# Designing an antibody against Spt4

Target, transcription elongation factor Spt4 from a Thermoprotei archaeon: MPRREPLSSFLACRRCKALFSVPQKSEEPIRCPYCGSTDVSDDWEGLVIIADVNSLIAQRLNIKRPGYYAIKVR

Starting antibody Fv: VH: QVQLQETGGGLVQPGGSMKISCVTSGFAFELHLMSWVRQSPGKGLEWVAEIDEPVRGGTTYYAPSVKGRFTVSRDDSQNMVYLQMNNLRAEDTGIYYCAQSGILEDFFAYWGQGTTVTVSS VL: DIVLTQTPLTLPVSPGQRATISCRASQSVTYGGDSYLNWYQQKPGQPPKLLVHAASNLASGVPARFSGSGSGTDFTLTIHPVEPEDFATYYCQQDYSNPLTFGGGTKLEIK

In silico complex, binder last:
């Protein structure tokens, strides 16, 4: 097993679409590290990487923080 | 276009402490794995420590030779990564490089020029 | 720990010829068809520079005369044709498991 978790195993936030790593051993609810929502899903598709929040894409998607974002979250 | 600059190296006695720093330029520092790699004539290139991007939990990892003595940290608001080195030994002597991964990558895509740490009495 | 053994330690070649550098891992660094083996070039007084990642993917700006190949435990960096600016030390590195480790280096020298 490679040392780092693949992106395909990340969760997506249904509220802000941010992708993030699942904690390995936690008794607390899983929360989006960007918006704090517990409404998260492992069923997502599409990837947008936002490095520059002033880019046209970031502005059109209303994305305010650099991050990995899912296009669709179910 | 990504520029990394290490600072803080110098001469330190065995058993002493030193903190070295790295500042980076460019967008989205928080999307990158940051690492410290050192180089010495006796041991060549040696991975020392790394710290994950926040979306992976900001987890730290250390080489066995430094675990318990070194602490890596990052300040994403300042584009900084640090290495606190305690209980230094002669074998810690070397050039310390700051390395930044590419986005979604964990190999050393960009390197600074290095800062020299010399542990000698 | 995964030990990476590079051969040869020193490789004399003439410009225009082919250089072949070997890296052998003490255990497989391949999983699911992906190889976790990278190559760097280092010239004196400079930091290492990424050449190849994932065994065979050239980093941005690296000339096509560089190529990487291999899987499992056996990997090769090939330079063809060798140009005068290619005389340097080459390191393999695995990012499959902690601790990350480097090979001992292969110094490419003018013949």

The site includes the target's N-terminal loop, with M1, P2 and the positively charged R3 and R4, and a largely nonpolar surface around L7, F20, I49, A51, P66 and Y68. The light chain meets the N-terminal loop, while the heavy chain spans both regions. Numbering is sequential along each chain.

All structures here are modeled, so every effect on binding is a prediction rather than a measurement. Each variant is built from and compared with the reference, the best design so far.

## Light-chain CDR-L3 and heavy-chain CDR-H1

What does light-chain L100A, in CDR-L3, do to binding?

Result: Predicted affinity is lower. Leucine rests against target R3, whereas alanine makes no lasting target contact. An arginine has a hydrocarbon stem as well as a charged tip, and alanine is probably too short to cover it.

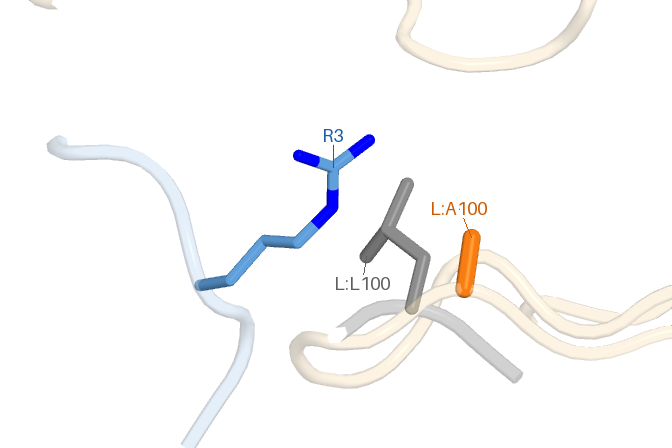
Light-chain L100A beside target R3, with the old side chain gray, the new one orange and the target residue blue. Throughout, dashed lines are the polar contacts of just the one model drawn; the discussion ignores those that don't recur across predictions.

How does heavy-chain L31F, in CDR-H1, fare?

Result: The change is expected to hurt. Leucine lies against target P66, G67 and Y68, with a backbone hydrogen bond to Y68. Phenylalanine also reaches target I49, I50 and A51, but that bond disappears, as do other heavy-chain contacts with target S21, Y34 and P66. The larger ring may unsettle the surrounding fit.

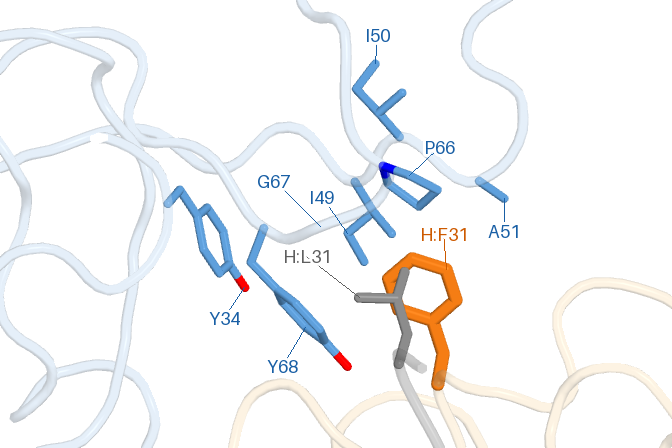
Heavy-chain L31F with target I49, A51, P66 and Y68.

What happens when heavy-chain L31V is paired with light-chain L100V?

Result: Computed binding goes down. Heavy-chain V31 keeps the backbone bond to target Y68 but no longer reaches P66. Light-chain V100 still touches target R3, which gains other light-chain contacts but loses its salt bridge to heavy-chain D106. Either shorter side chain could be responsible.

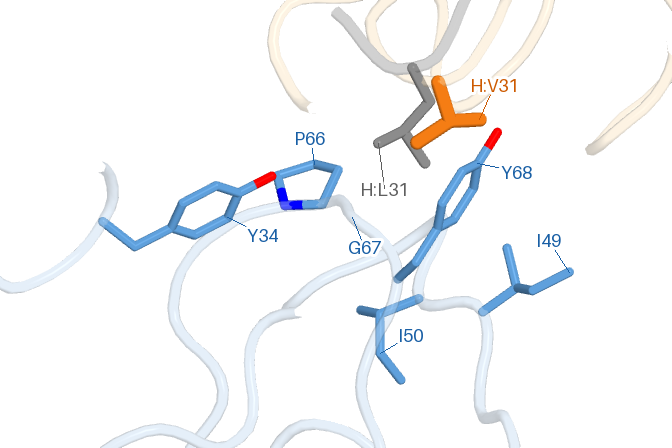
Heavy-chain L31V with target P66, G67 and Y68.

## The heavy-chain loops

What follows from heavy-chain V55H in CDR-H2 together with heavy-chain E105L in CDR-H3?

Result: This variant is expected to be a weaker binder. In the reference, the valine sits against target F20, Y34 and Y68 and forms a backbone-to-backbone hydrogen bond with S21, while the glutamate only grazes target R4. The variant cannot be placed reliably on the target, so its contacts offer no explanation.

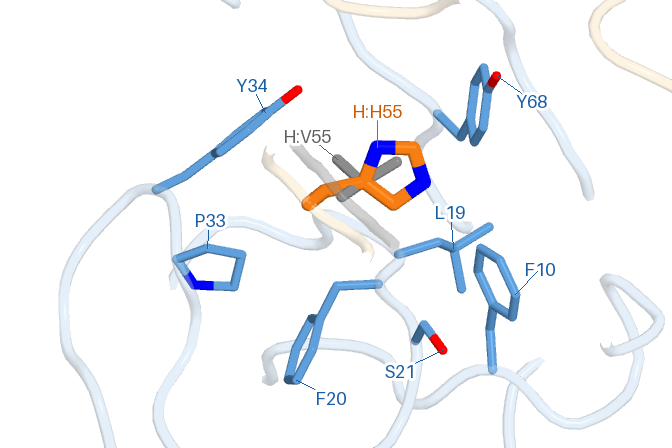
Heavy-chain V55H, overlaid on the earlier design's pose, with target F20, S21, Y34 and Y68.

How does heavy-chain V55P compare with the reference?

Result: Predicted affinity is much higher, and this variant becomes the reference. Proline keeps the backbone bond to target S21 and the contact with Y68, though not those with F20 and Y34. Heavy-chain E53 gains a hydrogen bond to target Y68 and heavy-chain D106 a salt bridge to target R4, while heavy-chain R56 and L104 lose touch with target S21 and I49, respectively. Proline restricts the backbone and may hold CDR-H2 in a shape that suits the site.

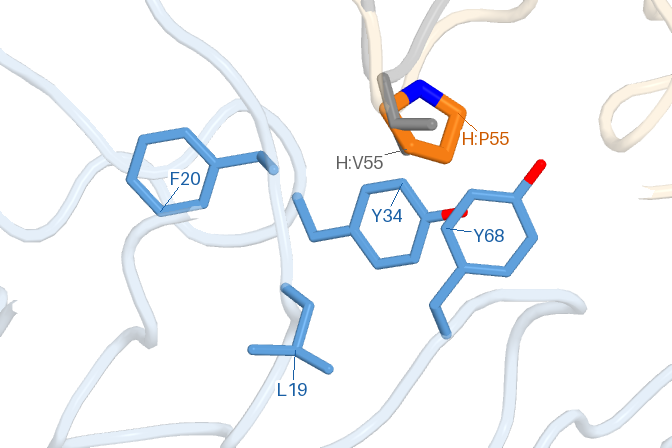
Heavy-chain V55P with target L19, F20, Y34 and Y68.

What is the effect of heavy-chain D52V, in the same loop?

Result: It is predicted to diminish binding. Aspartate forms a salt bridge with target R4, which uncharged valine hardly meets. Heavy-chain E53 also loses its bridge to that arginine, and heavy-chain R56 loses contact with target R4 and the E5 backbone. The aspartate seems to organize this polar cluster.

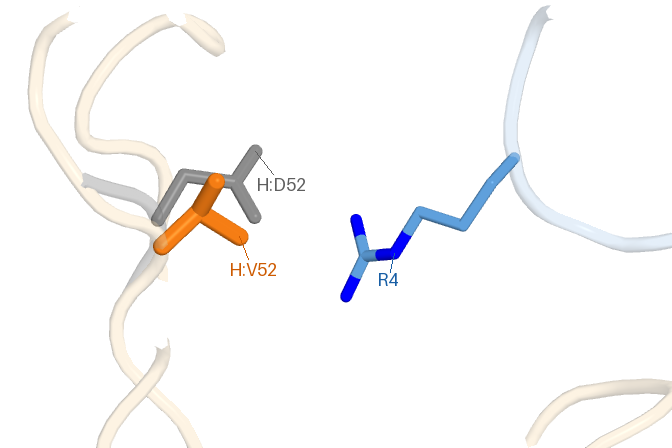
Heavy-chain D52V beside target R4.

Back in CDR-H1, what does heavy-chain L31Q do?

Result: Computed binding goes down sharply. In the current reference, leucine touches target A51, P66, G67 and Y68. Glutamine adds a hydrogen bond to the backbone of target I50 but gives up P66 and G67. The new bond apparently cannot repay the lost packing and the cost of taking an amide out of water.

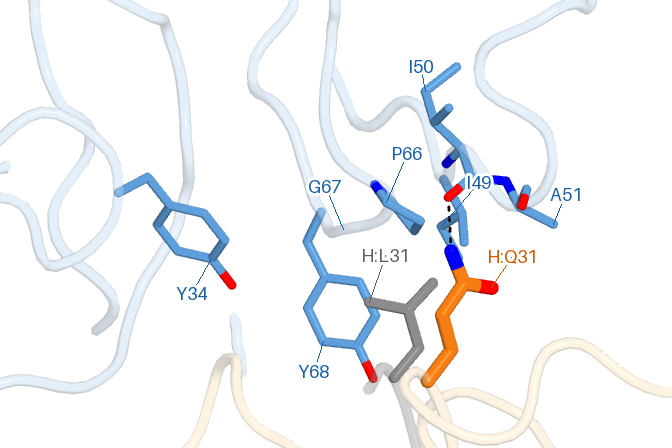
Heavy-chain L31Q with target I50, A51, P66, G67 and Y68.

## Around target R3 and Y68

How do the CDR-L3 changes light-chain S97D and L100G fare together?

Result: The pair is expected to hurt. Light-chain position 97 only brushes target R3 as either serine or aspartate, so the added charge forms no salt bridge. Glycine removes the leucine's contact with that arginine. This echoes light-chain L100A, although the two changes here cannot be separated.

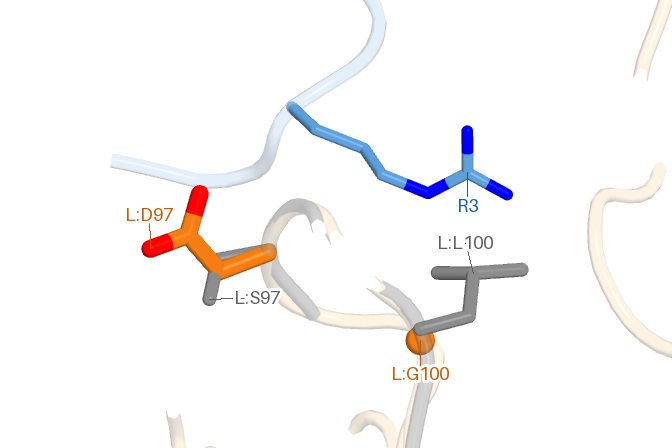
Light-chain S97D and L100G beside target R3.

What does heavy-chain L31S mean for binding?

Result: Predicted affinity is far lower. Serine keeps the contact and backbone bond with target Y68 but leaves A51, P66 and G67. As with glutamine, heavy-chain L104 regains target I49 without making up the loss. Both polar replacements suggest that this patch prefers a nonpolar partner.

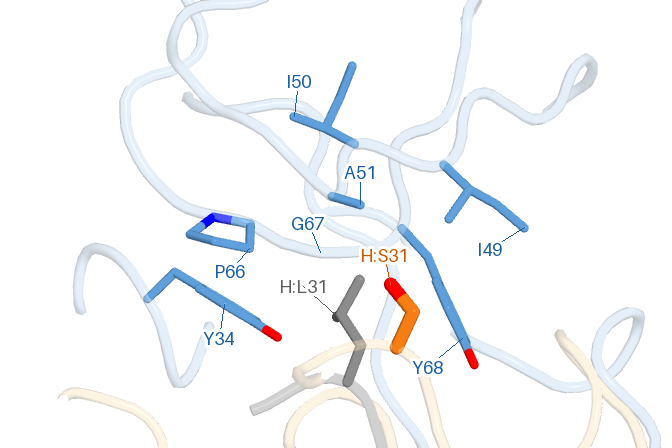
Heavy-chain L31S with target A51, P66, G67 and Y68.

How does the interface respond to light-chain L100W?

Result: The variant is expected to be a much weaker binder. Tryptophan, like leucine, lies against target R3, and heavy-chain Y61 and E105 gain contacts with target R3 and R4, respectively. However, the backbone hydrogen bond between light-chain Y96 and target R3 is lost. The bulky ring may push the target's N-terminal loop out of place.

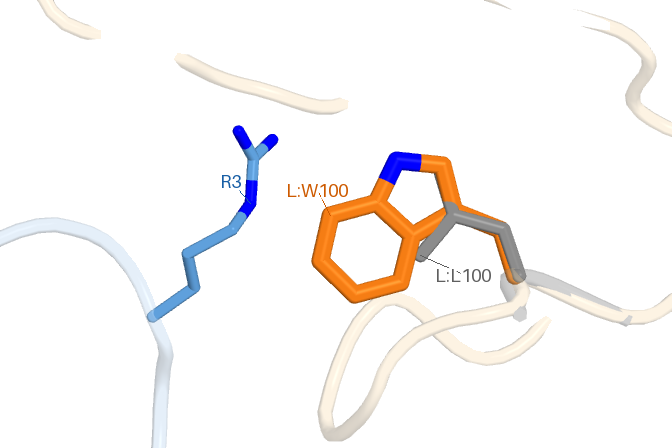
Light-chain L100W beside target R3, with the old binder overlaid on the new pose.

What about light-chain L100E?

Result: Computed binding goes down. Glutamate keeps the contact with target R3 and adds a salt bridge. That arginine gains a backbone bond from light-chain D95 but loses its bridge to heavy-chain D106 and its hydrogen bond to light-chain N98. The new acid appears to compete with existing partners.

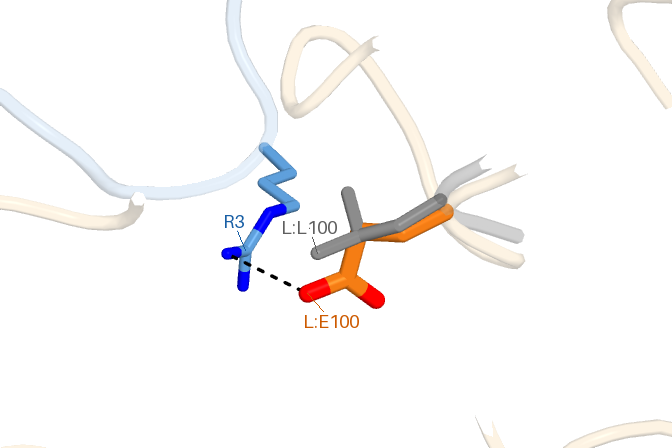
Light-chain L100E beside target R3.

## Along the target's N-terminal segment

What comes of combining heavy-chain L33Q in CDR-H1 with heavy-chain L104F in CDR-H3?

Result: The combination is predicted to diminish binding greatly. Glutamine forms a hydrogen bond with target R4, which the leucine it replaces only skims. Phenylalanine keeps the contacts with target L7 and Y68 and adds F10. These gains do not explain the outcome, and neither change can be singled out.

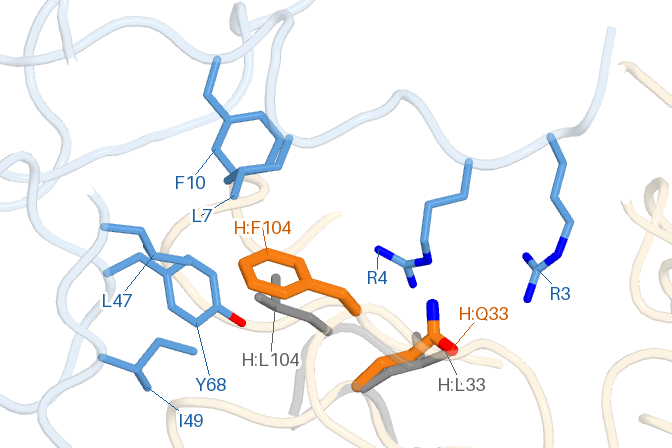
Heavy-chain L33Q and L104F with target R3, R4, L7, F10 and Y68.

How do heavy-chain E53D and E105D act together?

Result: Predicted affinity is much lower. Heavy-chain E53 forms a salt bridge with target R4 and a hydrogen bond with Y68, and aspartate, one carbon shorter, makes neither. Heavy-chain position 105 loses only a marginal contact with target R4. Both charges are preserved, so reach may matter, though neither change is tested alone.

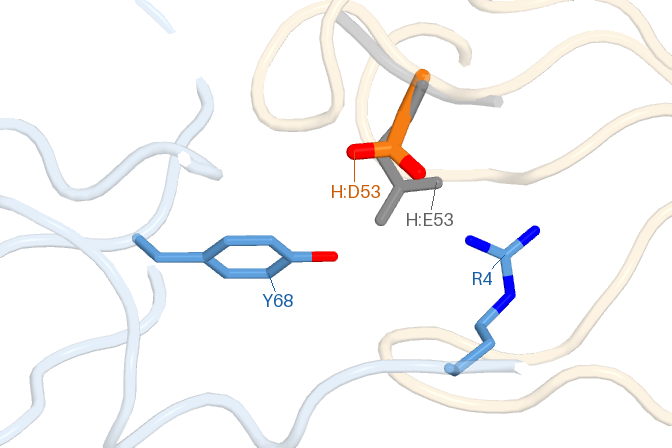
Heavy-chain E53D with target R4 and Y68.

What is the effect of light-chain Y96V, in CDR-L3?

Result: It is expected to hurt. Tyrosine covers target M1 and P2 and hydrogen-bonds to the M1 backbone, while its own backbone pairs with that of target R3. Valine retains only glancing contacts, and light-chain Y36 loses target P2. The aromatic ring probably provides a platform for the N-terminus.

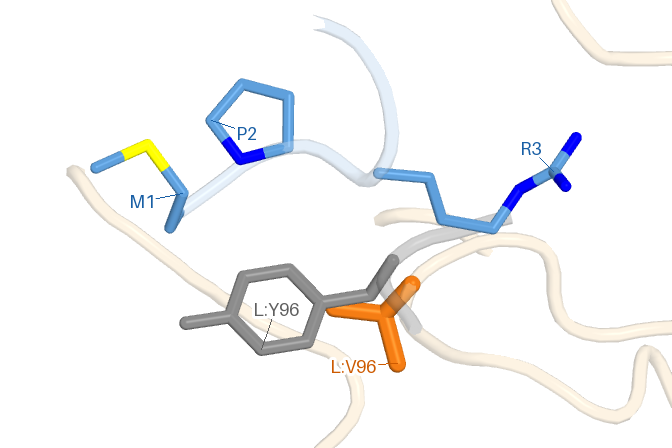
Light-chain Y96V with target M1, P2 and R3.

What happens with heavy-chain L33E plus heavy-chain G58R, a CDR-H2 change?

Result: This variant is expected to be a weaker binder. Glutamate turns the leucine's faint contact with target R4 into a salt bridge, while heavy-chain position 58 has no stable target contact before or after. The contacts leave the decline unexplained. Crowding of acids and loss of a flexible glycine are both possible causes.

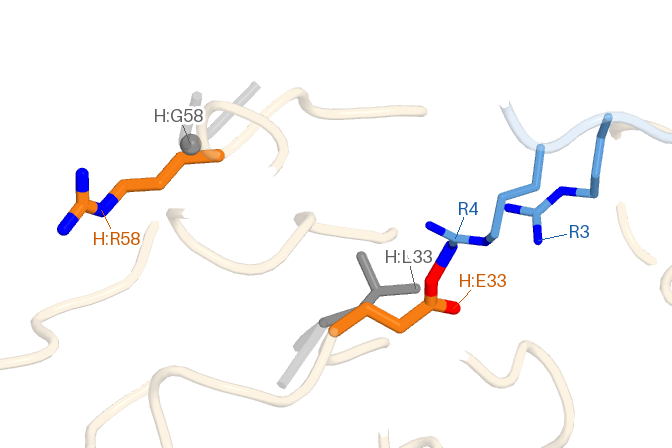
Heavy-chain L33E and G58R with target R3 and R4.

## Heavy-chain contacts with the target's loops

How do the CDR-H1 changes heavy-chain A28T and L33A fare?

Result: They are predicted to boost binding, and both enter the reference. Threonine keeps alanine's contacts with target A51 and P66 and adds a hydrogen bond to the A51 backbone. Heavy-chain position 33 remains at the fringe of target R4, whose salt bridge with heavy-chain E53 gives way to one with heavy-chain E50. Heavy-chain R56 loses its bond to the target E5 backbone. The benefit could come from the new hydrogen bond, extra room near the arginine, or both.

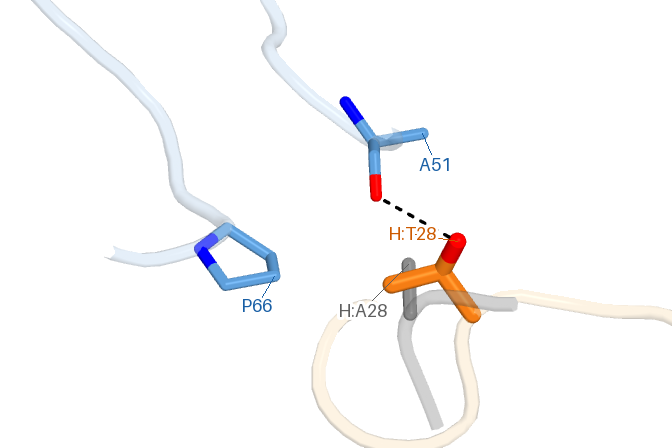
Heavy-chain A28T with target A51 and P66.

What does heavy-chain D106S, in CDR-H3, do?

Result: Predicted affinity is about the same, and the reference keeps aspartate. That aspartate lies against target R3 and R4 and forms salt bridges with both, whereas serine offers just a hydrogen bond to R3. The bridges may add little because other heavy-chain acids already pair with these arginines.

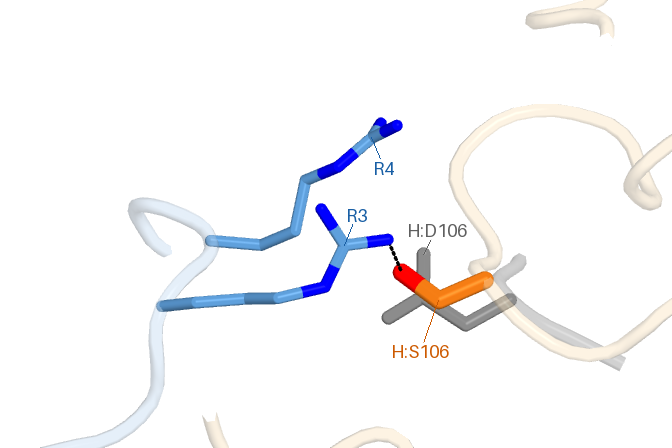
Heavy-chain D106S with target R3 and R4.

How does heavy-chain P54F, in CDR-H2, compare with the reference?

Result: Computed binding goes up, and the change is kept. Proline scarcely reaches target R65, while phenylalanine settles against target P33, Y34 and R65. An aromatic ring suits proline and tyrosine rings and an arginine's stem. This added packing seems to outweigh the loss of the backbone bond between heavy-chain L31 and target Y68.

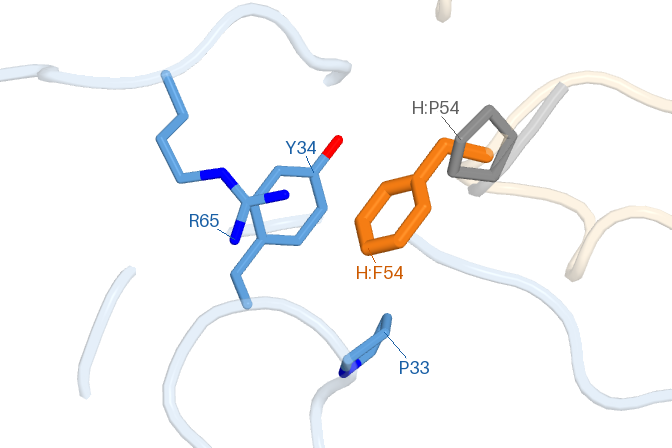
Heavy-chain P54F with target P33, Y34 and R65.

## The whole interface

The best design overall carries heavy-chain A28T, L33A, P54F and V55P with an unchanged light chain, and its predicted affinity is far higher than that of the starting design.

Final sequence: VH: QVQLQETGGGLVQPGGSMKISCVTSGFTFELHAMSWVRQSPGKGLEWVAEIDEFPRGGTTYYAPSVKGRFTVSRDDSQNMVYLQMNNLRAEDTGIYYCAQSGILEDFFAYWGQGTTVTVSS VL: DIVLTQTPLTLPVSPGQRATISCRASQSVTYGGDSYLNWYQQKPGQPPKLLVHAASNLASGVPARFSGSGSGTDFTLTIHPVEPEDFATYYCQQDYSNPLTFGGGTKLEIK

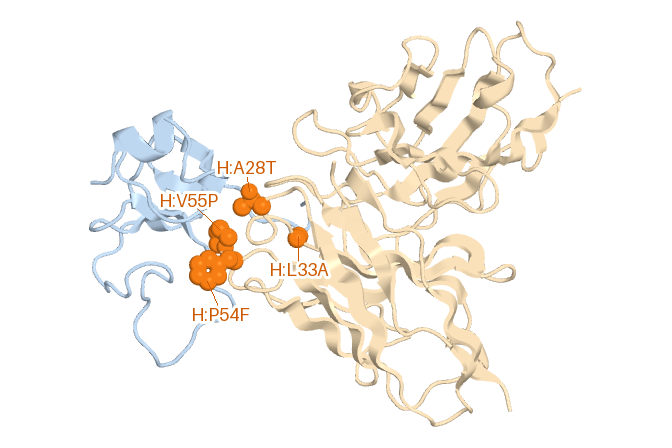
The final complex, with the target pale blue, the binder pale orange and the side chains that differ from the start as orange spheres.

At the target's N-terminus, the predictions favor an aromatic light-chain Y96 over target M1 and P2, and a medium-sized nonpolar light-chain L100 against target R3. Acidic heavy-chain E50 and D52 pair with the target's arginines, while heavy-chain position 106 accepts either aspartate or serine.

On the surface around target Y68, they favor leucine at heavy-chain position 31, proline at 55 and an aromatic ring at 54 that reaches target P33, Y34 and R65. Heavy-chain I103 and L104 supply further nonpolar contacts. Support for a hydrogen-bonding T28, a small A33 and a full-length E53 in the heavy chain comes only from paired changes.

The predictions argue against polar or bulkier residues at heavy-chain position 31, against shrinking, enlarging or charging light-chain L100, and against trading heavy-chain D52 or light-chain Y96 for valine. An added hydrogen bond or salt bridge often comes with lower predicted affinity here, so each should be weighed against the contacts it displaces.